Interviewer: What is the starting design, and how does it sit?

The target is a DUF306 domain-containing protein from Rhabdobacter roseus: MKSTKYLVLALLALLLGCRREQEVSPEALKPLVGRWQLVAYEQNQGGVRTWVEVPAAEALILQVRFDGVLLDGQGLAWCCAPPAIQLNGTLIDIIPRAEVPRNLICDLADCMGCATLDLDLDADTLLLTSCNGGQMRYARVR

The binder is a nanobody: EVQLVESGGGLVQAGGSLRLSCVASGIKTMSLNLAWYRQPPGNERDWVATIRLFSKYYADSVKGRFTVSRDNAKNTLYLQMNSLEPEDTATYYCWDNRRKIWGQGTLVTVSS

Backbone model:
């Protein structure tokens, strides 16, 4: 009888755990949602890392949709976007809640197949690190 | 004055490899959006590959054989061409999309 009681409690805990993961709140994504302008990227030459500023005329735009879907500046799918992100060290699966507009240029892209992108968000500054270590700094656009 | 100068073209046997370079002079930082085009003899200039910062895009005819890359510290764009075929014979040009300028071109001839 005791083993049956613990089995039921374990099933309830598993269901509650799964429900919490499935219900990752839009609140967790809220600070990330919006438009972001590329302002700098890191280059690596022989182990020496330096930051290169991006002129406003060449600004690339990253849009983050309400559901965490990554889009380009025209609102089309971000090429090679991974199925999950690490936002300030927290893994968040990206589950689209609306159609993702197809971006035909992505058919020509040579994607590395990153499982995640690391996003370090601090107020209006976003540091994006790809799985190969490439770093890009974005500033929030309003 | 900004100039793009291609080099590394030449005669190579089918199945061989060649590395093209495009050096940008007269600038402080390279444009993010750079490309390679090629013009086969008697034909139109065709897109080959684009690099936009770290993202790489290829025409279907070269995907898997050619690799575009950049060295921002040297203001240089590269095209590594492997498994060359006679159909790859062309004058190769680099293109700076922000500045809307072409290089002078470098001839690649692939013999069977």
């Amino acid at each position: 009888m005791k083993s049956t009681k613990y089995l039921v409690l374990a099933l309830l805990a598993l269901l509650l755990g799964c429900r919490r993961e499935q219900e990752v709140s839009p609140e967790a994504l809220k600070p990330l949602v919006g438009r972001w302008q590329l302002v700098a990227y890191e280059q690596n030459q022989g182990g020496v890392r330096t930051w290169v500023e991006v002129p406003a005329a060449e600004a690339l735009i990253l849009q983050v949709r309400f559901d965490g879907v990554l889009l380009d500046g025209q609102g089309l799918a971000w090429c090679c976007a991974p199925p999950a992100i690490q936002l300030n060290g927290t893994l968040i699966d990206i589950i689209p809640r609306a159609e993702v507009p197809r971006n035909l240029i992505c058919d020509l892209a040579d994607c590395m197949g990153c499982a995640t992108l690391d996003l370090d968000l601090d107020a209006d500054t976003l540091l994006l690190t790809s799985c190969n270590g490439g770093q890009m700094r974005y500033a929030r656009v309003r | 004055e900004v100039q793009l100068v291609e080099s590394g073209g030449g005669l190579v046997q089918a199945g061989g490899s060649l590395r093209l370079s495009c050096v940008a002079s007269g600038i402080k930082t390279m444009s993010l959006n750079l490309a390679w085009y090629r013009q086969p003899p008697g034909n139109e200039r065709d897109w080959v590959a684009t690099i936009r910062l770290f993202s790489k895009y290829y025409a279907d005819s070269v995907k898997g054989r050619f690799t575009v890359s950049r060295d921002n510290a040297k203001n240089t764009l590269y095209l590594q061409m492997n498994s060359l075929e006679p159909e790859d014979t062309a004058t190769y040009y680099c293109w700076d999309n922000r500045r809307k300028i072409w290089g002078q071109g470098t001839l690649v001839t692939v013999s069977s």

Designer: Every structure and outcome here comes from computational prediction, not measurement. Numbering runs sequentially along each chain, without an antibody scheme.

The binder's CDR1 lies against target Y41, V54, E58 and L60. CDR2 reaches target M136 and the stretch from I105 to D110, where framework W47 also meets target L108. From CDR3, R98 forms a salt bridge with target E58.

Interviewer: What happens with Y57I?

Designer: Y57, in CDR2, rests against target I105, L108 and A109. Isoleucine scores far below the start, with no reliable pose. It probably cannot cover this nonpolar patch as the ring does.

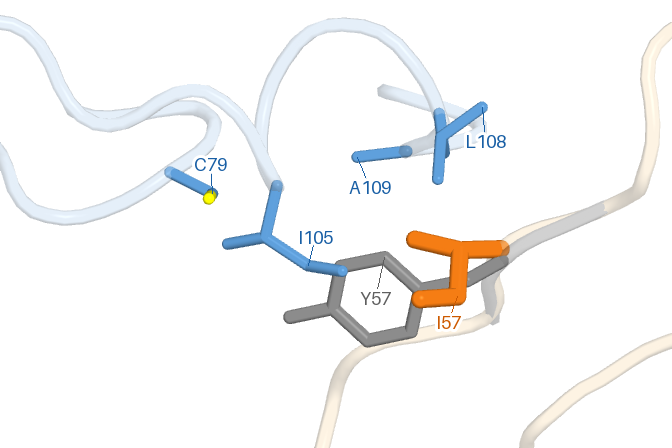
Y57I overlaid on the earlier pose, with the old side chain gray, the new one orange, and target I105, L108 and A109 blue. In every panel, a dashed line is a polar contact in that particular model; some don't hold up in repeat predictions, and the text doesn't count them.

Interviewer: And L32W?

Designer: L32, in CDR1, nestles among target Y41, V54, E58 and L60, with a backbone hydrogen bond to E58. Tryptophan comes out far behind in the prediction. The binder cannot be confidently placed, perhaps because the ring is too bulky.

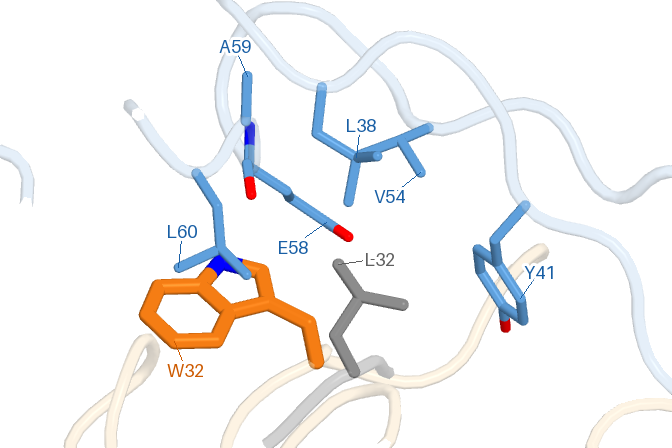
L32W with target Y41, V54, E58 and L60.

Interviewer: What about L32I, among those same neighbors?

Designer: It scores above the start and becomes the template, the design that later edits build on. Isoleucine keeps the same contacts, so they don't explain the gain; its different branching may simply fit more snugly.

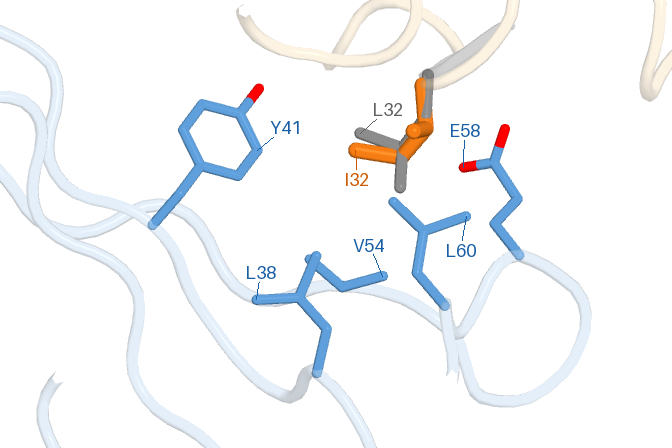
L32I with target Y41, V54, E58 and L60.

Interviewer: How does K56T fare?

Designer: K56, in CDR2, shares a backbone-to-backbone hydrogen bond with target D110. The edit is predicted to be harmless but no improvement, so lysine stays. Threonine keeps that bond, which involves neither side chain.

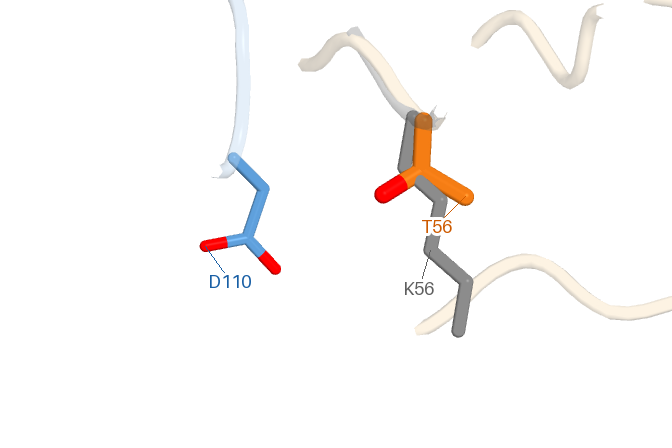
K56T beside target D110.

Interviewer: What does S31H do?

Designer: In the starting design, CDR1's S31 hydrogen-bonds to target E58. Histidine scores far below the template and yields no dependable pose. There may be room only for a small residue.

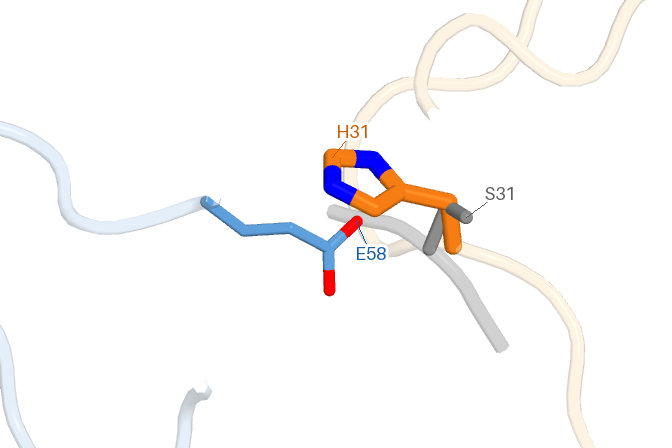
S31H overlaid on the earlier pose, near target E58.

Interviewer: And I32S?

Designer: I32 occupies the patch around target Y41, V54 and L60. Serine comes out behind in the prediction. The binder adopts a different pose, with S32 hydrogen-bonding to the backbone of target A109 and C111. Losing a hydrophobic anchor plausibly releases the original arrangement.

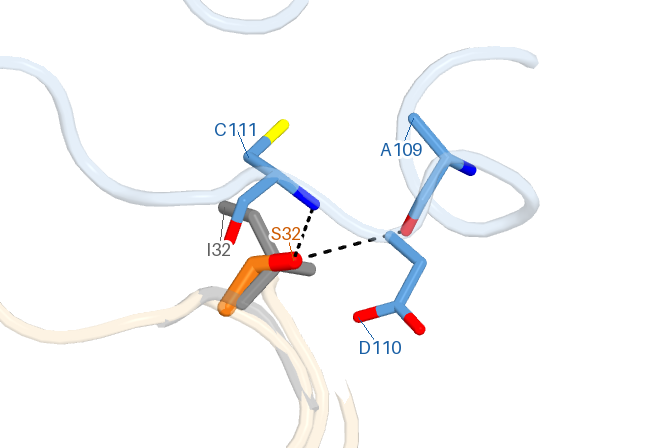
I32S with target A109, D110 and C111, the old binder overlaid on the new pose.

Interviewer: What if that isoleucine becomes valine, I32V?

Designer: It scores below the template. Valine retains target V54, E58 and L60 but no longer reaches Y41, suggesting that it is a carbon too short.

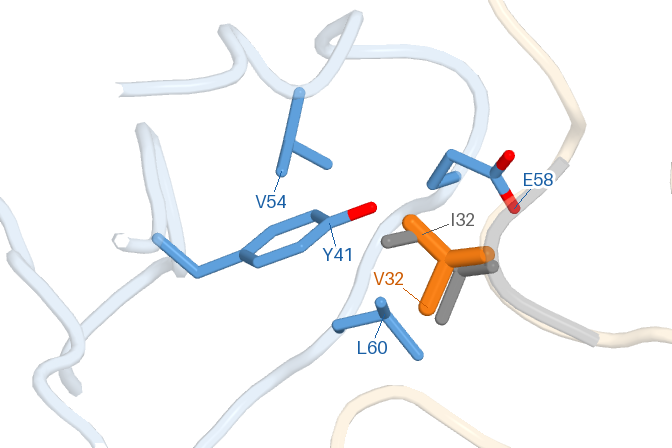
I32V with target Y41, V54, E58 and L60.

Interviewer: The next step is F54L. What changes?

Designer: F54, in CDR2, leans on target Y41 and M136. Leucine is predicted to be harmful. It keeps Y41 but loses M136, while binder L53 picks up target L38 and L60, and framework contacts with target Q45 rearrange. Those additions apparently cannot replace the ring.

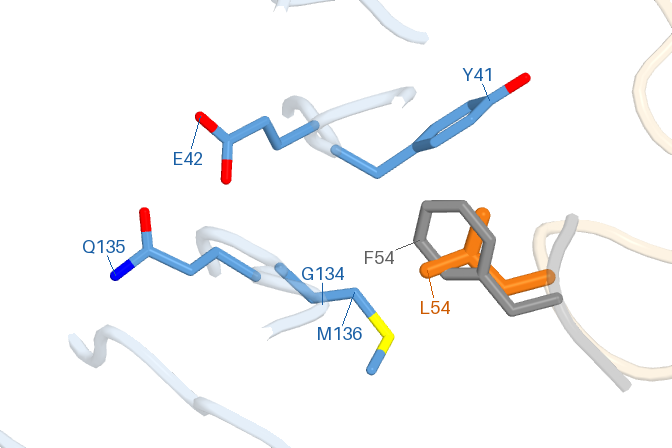
F54L with target Y41, G134 and M136.

Interviewer: How about Y58R?

Designer: Y58, in CDR2, lies against target D110 and bonds backbone to backbone with target L108. Arginine comes out ahead in the prediction and joins the template. It preserves both contacts and adds a salt bridge to D110, so pairing with that negative charge is the likely benefit.

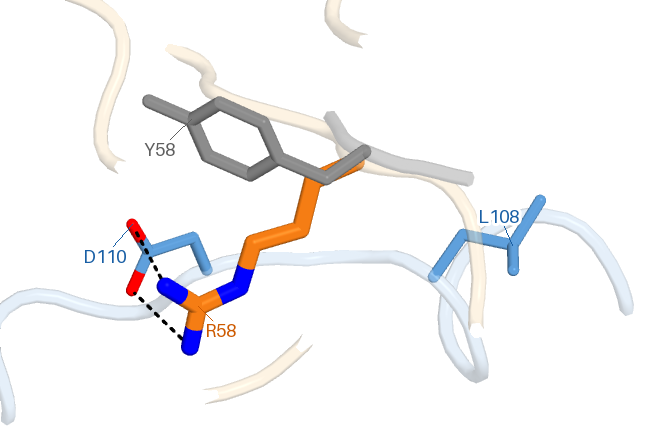
Y58R with target L108 and D110.

Interviewer: What does K56L bring?

Designer: Binder K56 has its backbone bond to target D110. Leucine scores far below the template. The bond survives, and leucine now presses against D110 while binder R58 stops doing so. Other contacts shift around target Y41, Q45 and V52. A greasy neighbor may disturb the charge pair.

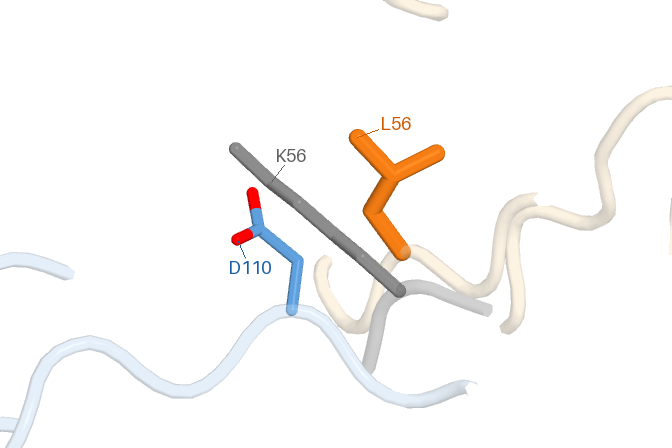
K56L beside target D110.

Interviewer: And S31Y?

Designer: In this template, S31 only grazes target E58. Tyrosine is predicted to be very harmful. As with histidine, no trustworthy pose emerges, which again suggests limited space.

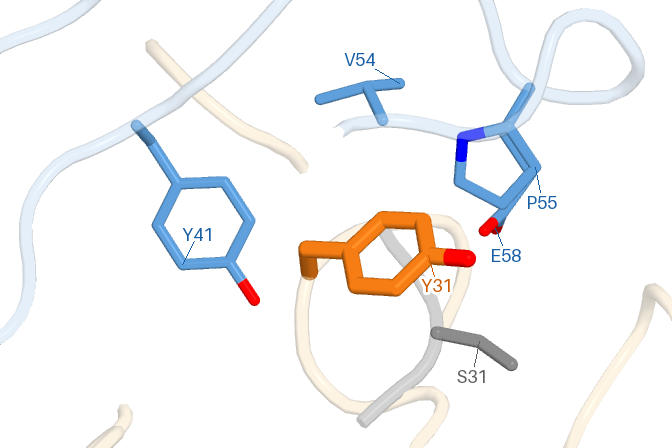
S31Y overlaid on the earlier pose, with target Y41, V54, P55 and E58.

Interviewer: What happens with R52Y?

Designer: R52, in CDR2, just brushes target L60. Tyrosine comes out far behind in the prediction. It settles against L60, but binder I32 loses target V54. The new contact may come at the expense of the CDR1 anchor.

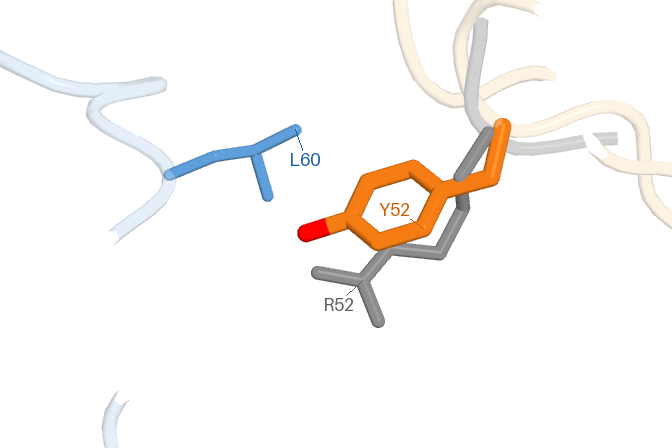
R52Y beside target L60.

Interviewer: How does Y57S fare?

Designer: Binder Y57 still covers target I105, L108 and A109. Serine scores far below the template, leaving the placement uncertain. Together with isoleucine, that suggests this patch needs a broad ring, and a hydroxyl alone is no substitute.

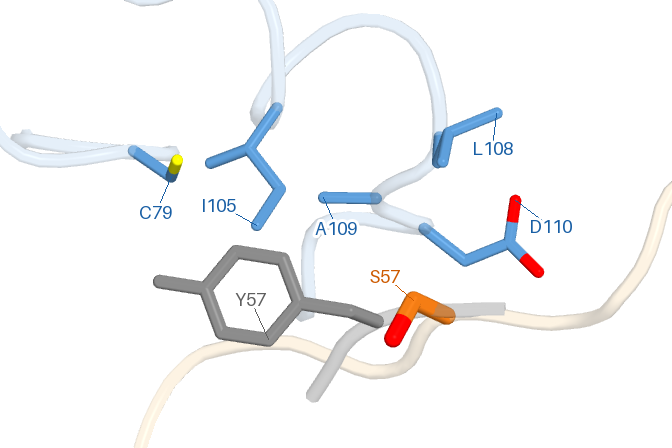
Y57S with target I105, L108 and A109.

Interviewer: What about K56I?

Designer: This again replaces the lysine whose backbone pairs with target D110, and it is predicted to be harmful. Like leucine, isoleucine keeps the bond and rests against D110, while binder R58 loses its packing there. Threonine's polarity may explain why it is tolerated, though its template lacks R58, which weakens the comparison.

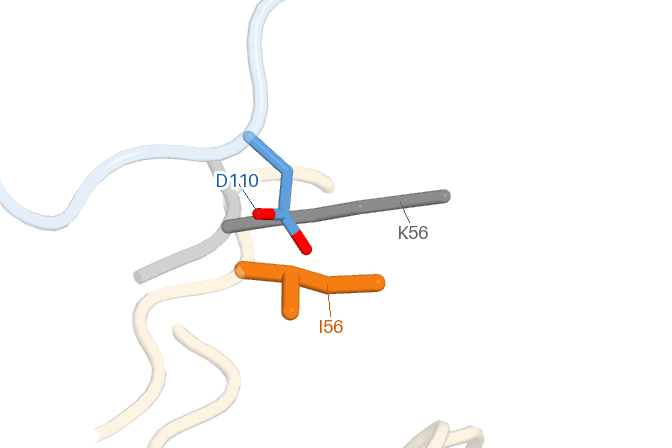
K56I beside target D110.

Interviewer: What does F54L do in the current template?

Designer: Binder F54 now touches target G134 and M136. Leucine again comes out behind in the prediction, here keeping M136 and losing G134. In both settings it seems too small to span what phenylalanine covers.

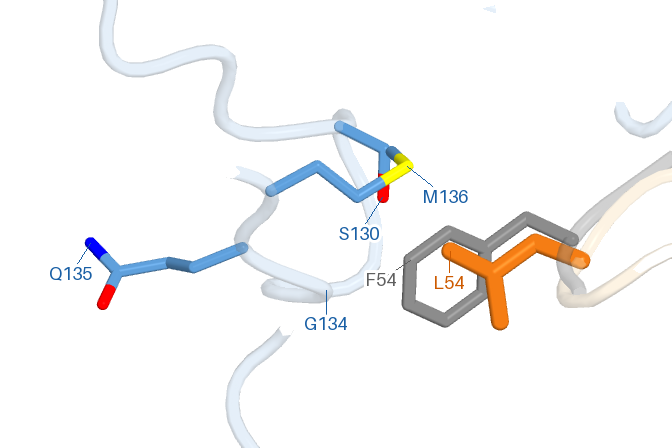
F54L with target S130, G134, Q135 and M136.

Interviewer: And S55T?

Designer: S55, in CDR2, has no consistent contact with the target. Threonine is predicted to be helpful and enters the template. It lightly touches target C80, and binder R58 gains packing against target L108. The branched side chain may steady this segment, though such small contact changes leave the reason uncertain.

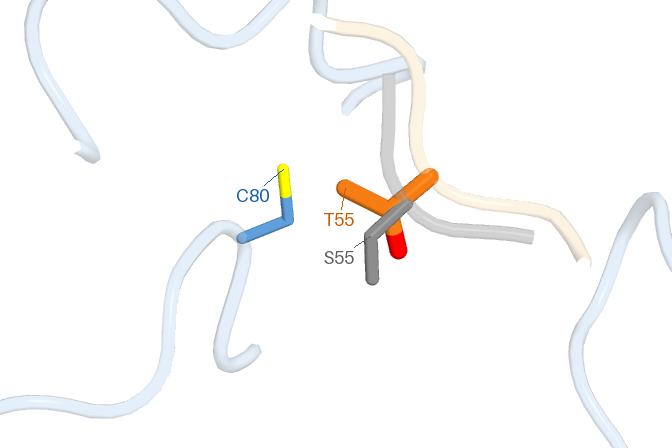
S55T beside target C80.

Interviewer: What happens with R58H?

Designer: Binder R58 now hydrogen-bonds to the backbone of target D107 and L108, lies against L108, and forms the salt bridge with D110. Histidine scores below the template. Only the backbone bond to L108 remains, probably because histidine is shorter and mostly uncharged.

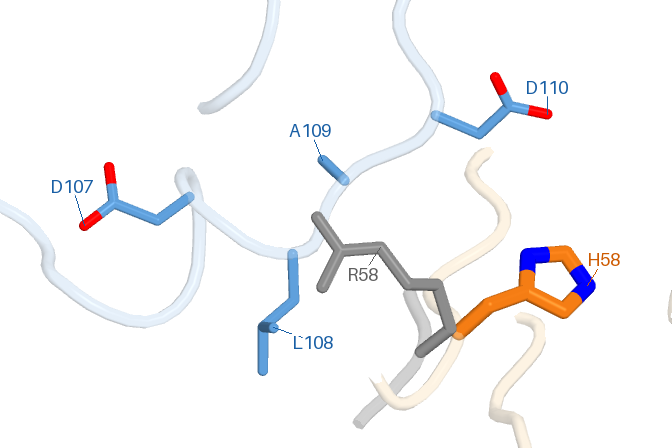
R58H with target D107, L108, A109 and D110.

Interviewer: Which design is best overall?

Designer: The one carrying L32I/S55T/Y58R, which scores far above the start and has a confidently predicted interface: EVQLVESGGGLVQAGGSLRLSCVASGIKTMSINLAWYRQPPGNERDWVATIRLFTKYRADSVKGRFTVSRDNAKNTLYLQMNSLEPEDTATYYCWDNRRKIWGQGTLVTVSS

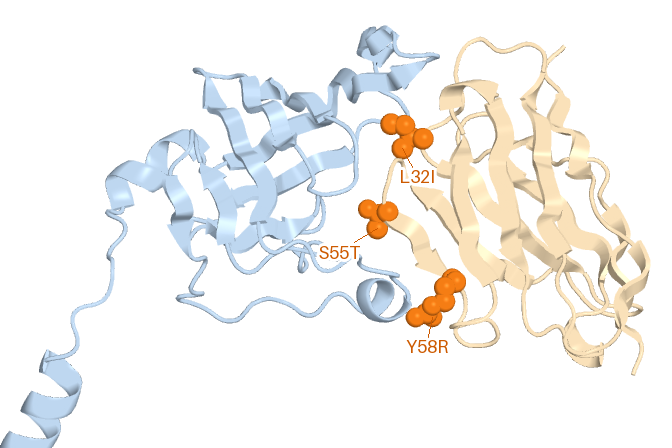
The final complex, with the target pale blue, the binder pale orange, and side chains that differ from the start as orange spheres.

Interviewer: So what does this target want from a binder?

Designer: The predictions favor closely fitted nonpolar side chains on its hydrophobic patches. That means isoleucine at binder position 32 against target Y41, V54 and L60, phenylalanine at 54 by target M136, and tyrosine at 57 over target I105, L108 and A109.

They also favor arginine at binder position 58 facing target D110, and threonine at 55. Backbone bonds from binder 56 and 58 appear to align that segment. Binder W47, L53 and R98 contact the target too, but no edit tests them.

The predictions argue against bulky rings at binder positions 31 and 32, tyrosine at 52, smaller side chains at 32, 54 or 57, and leucine or isoleucine at 56. An added contact can be a poor trade when it unsettles an existing one.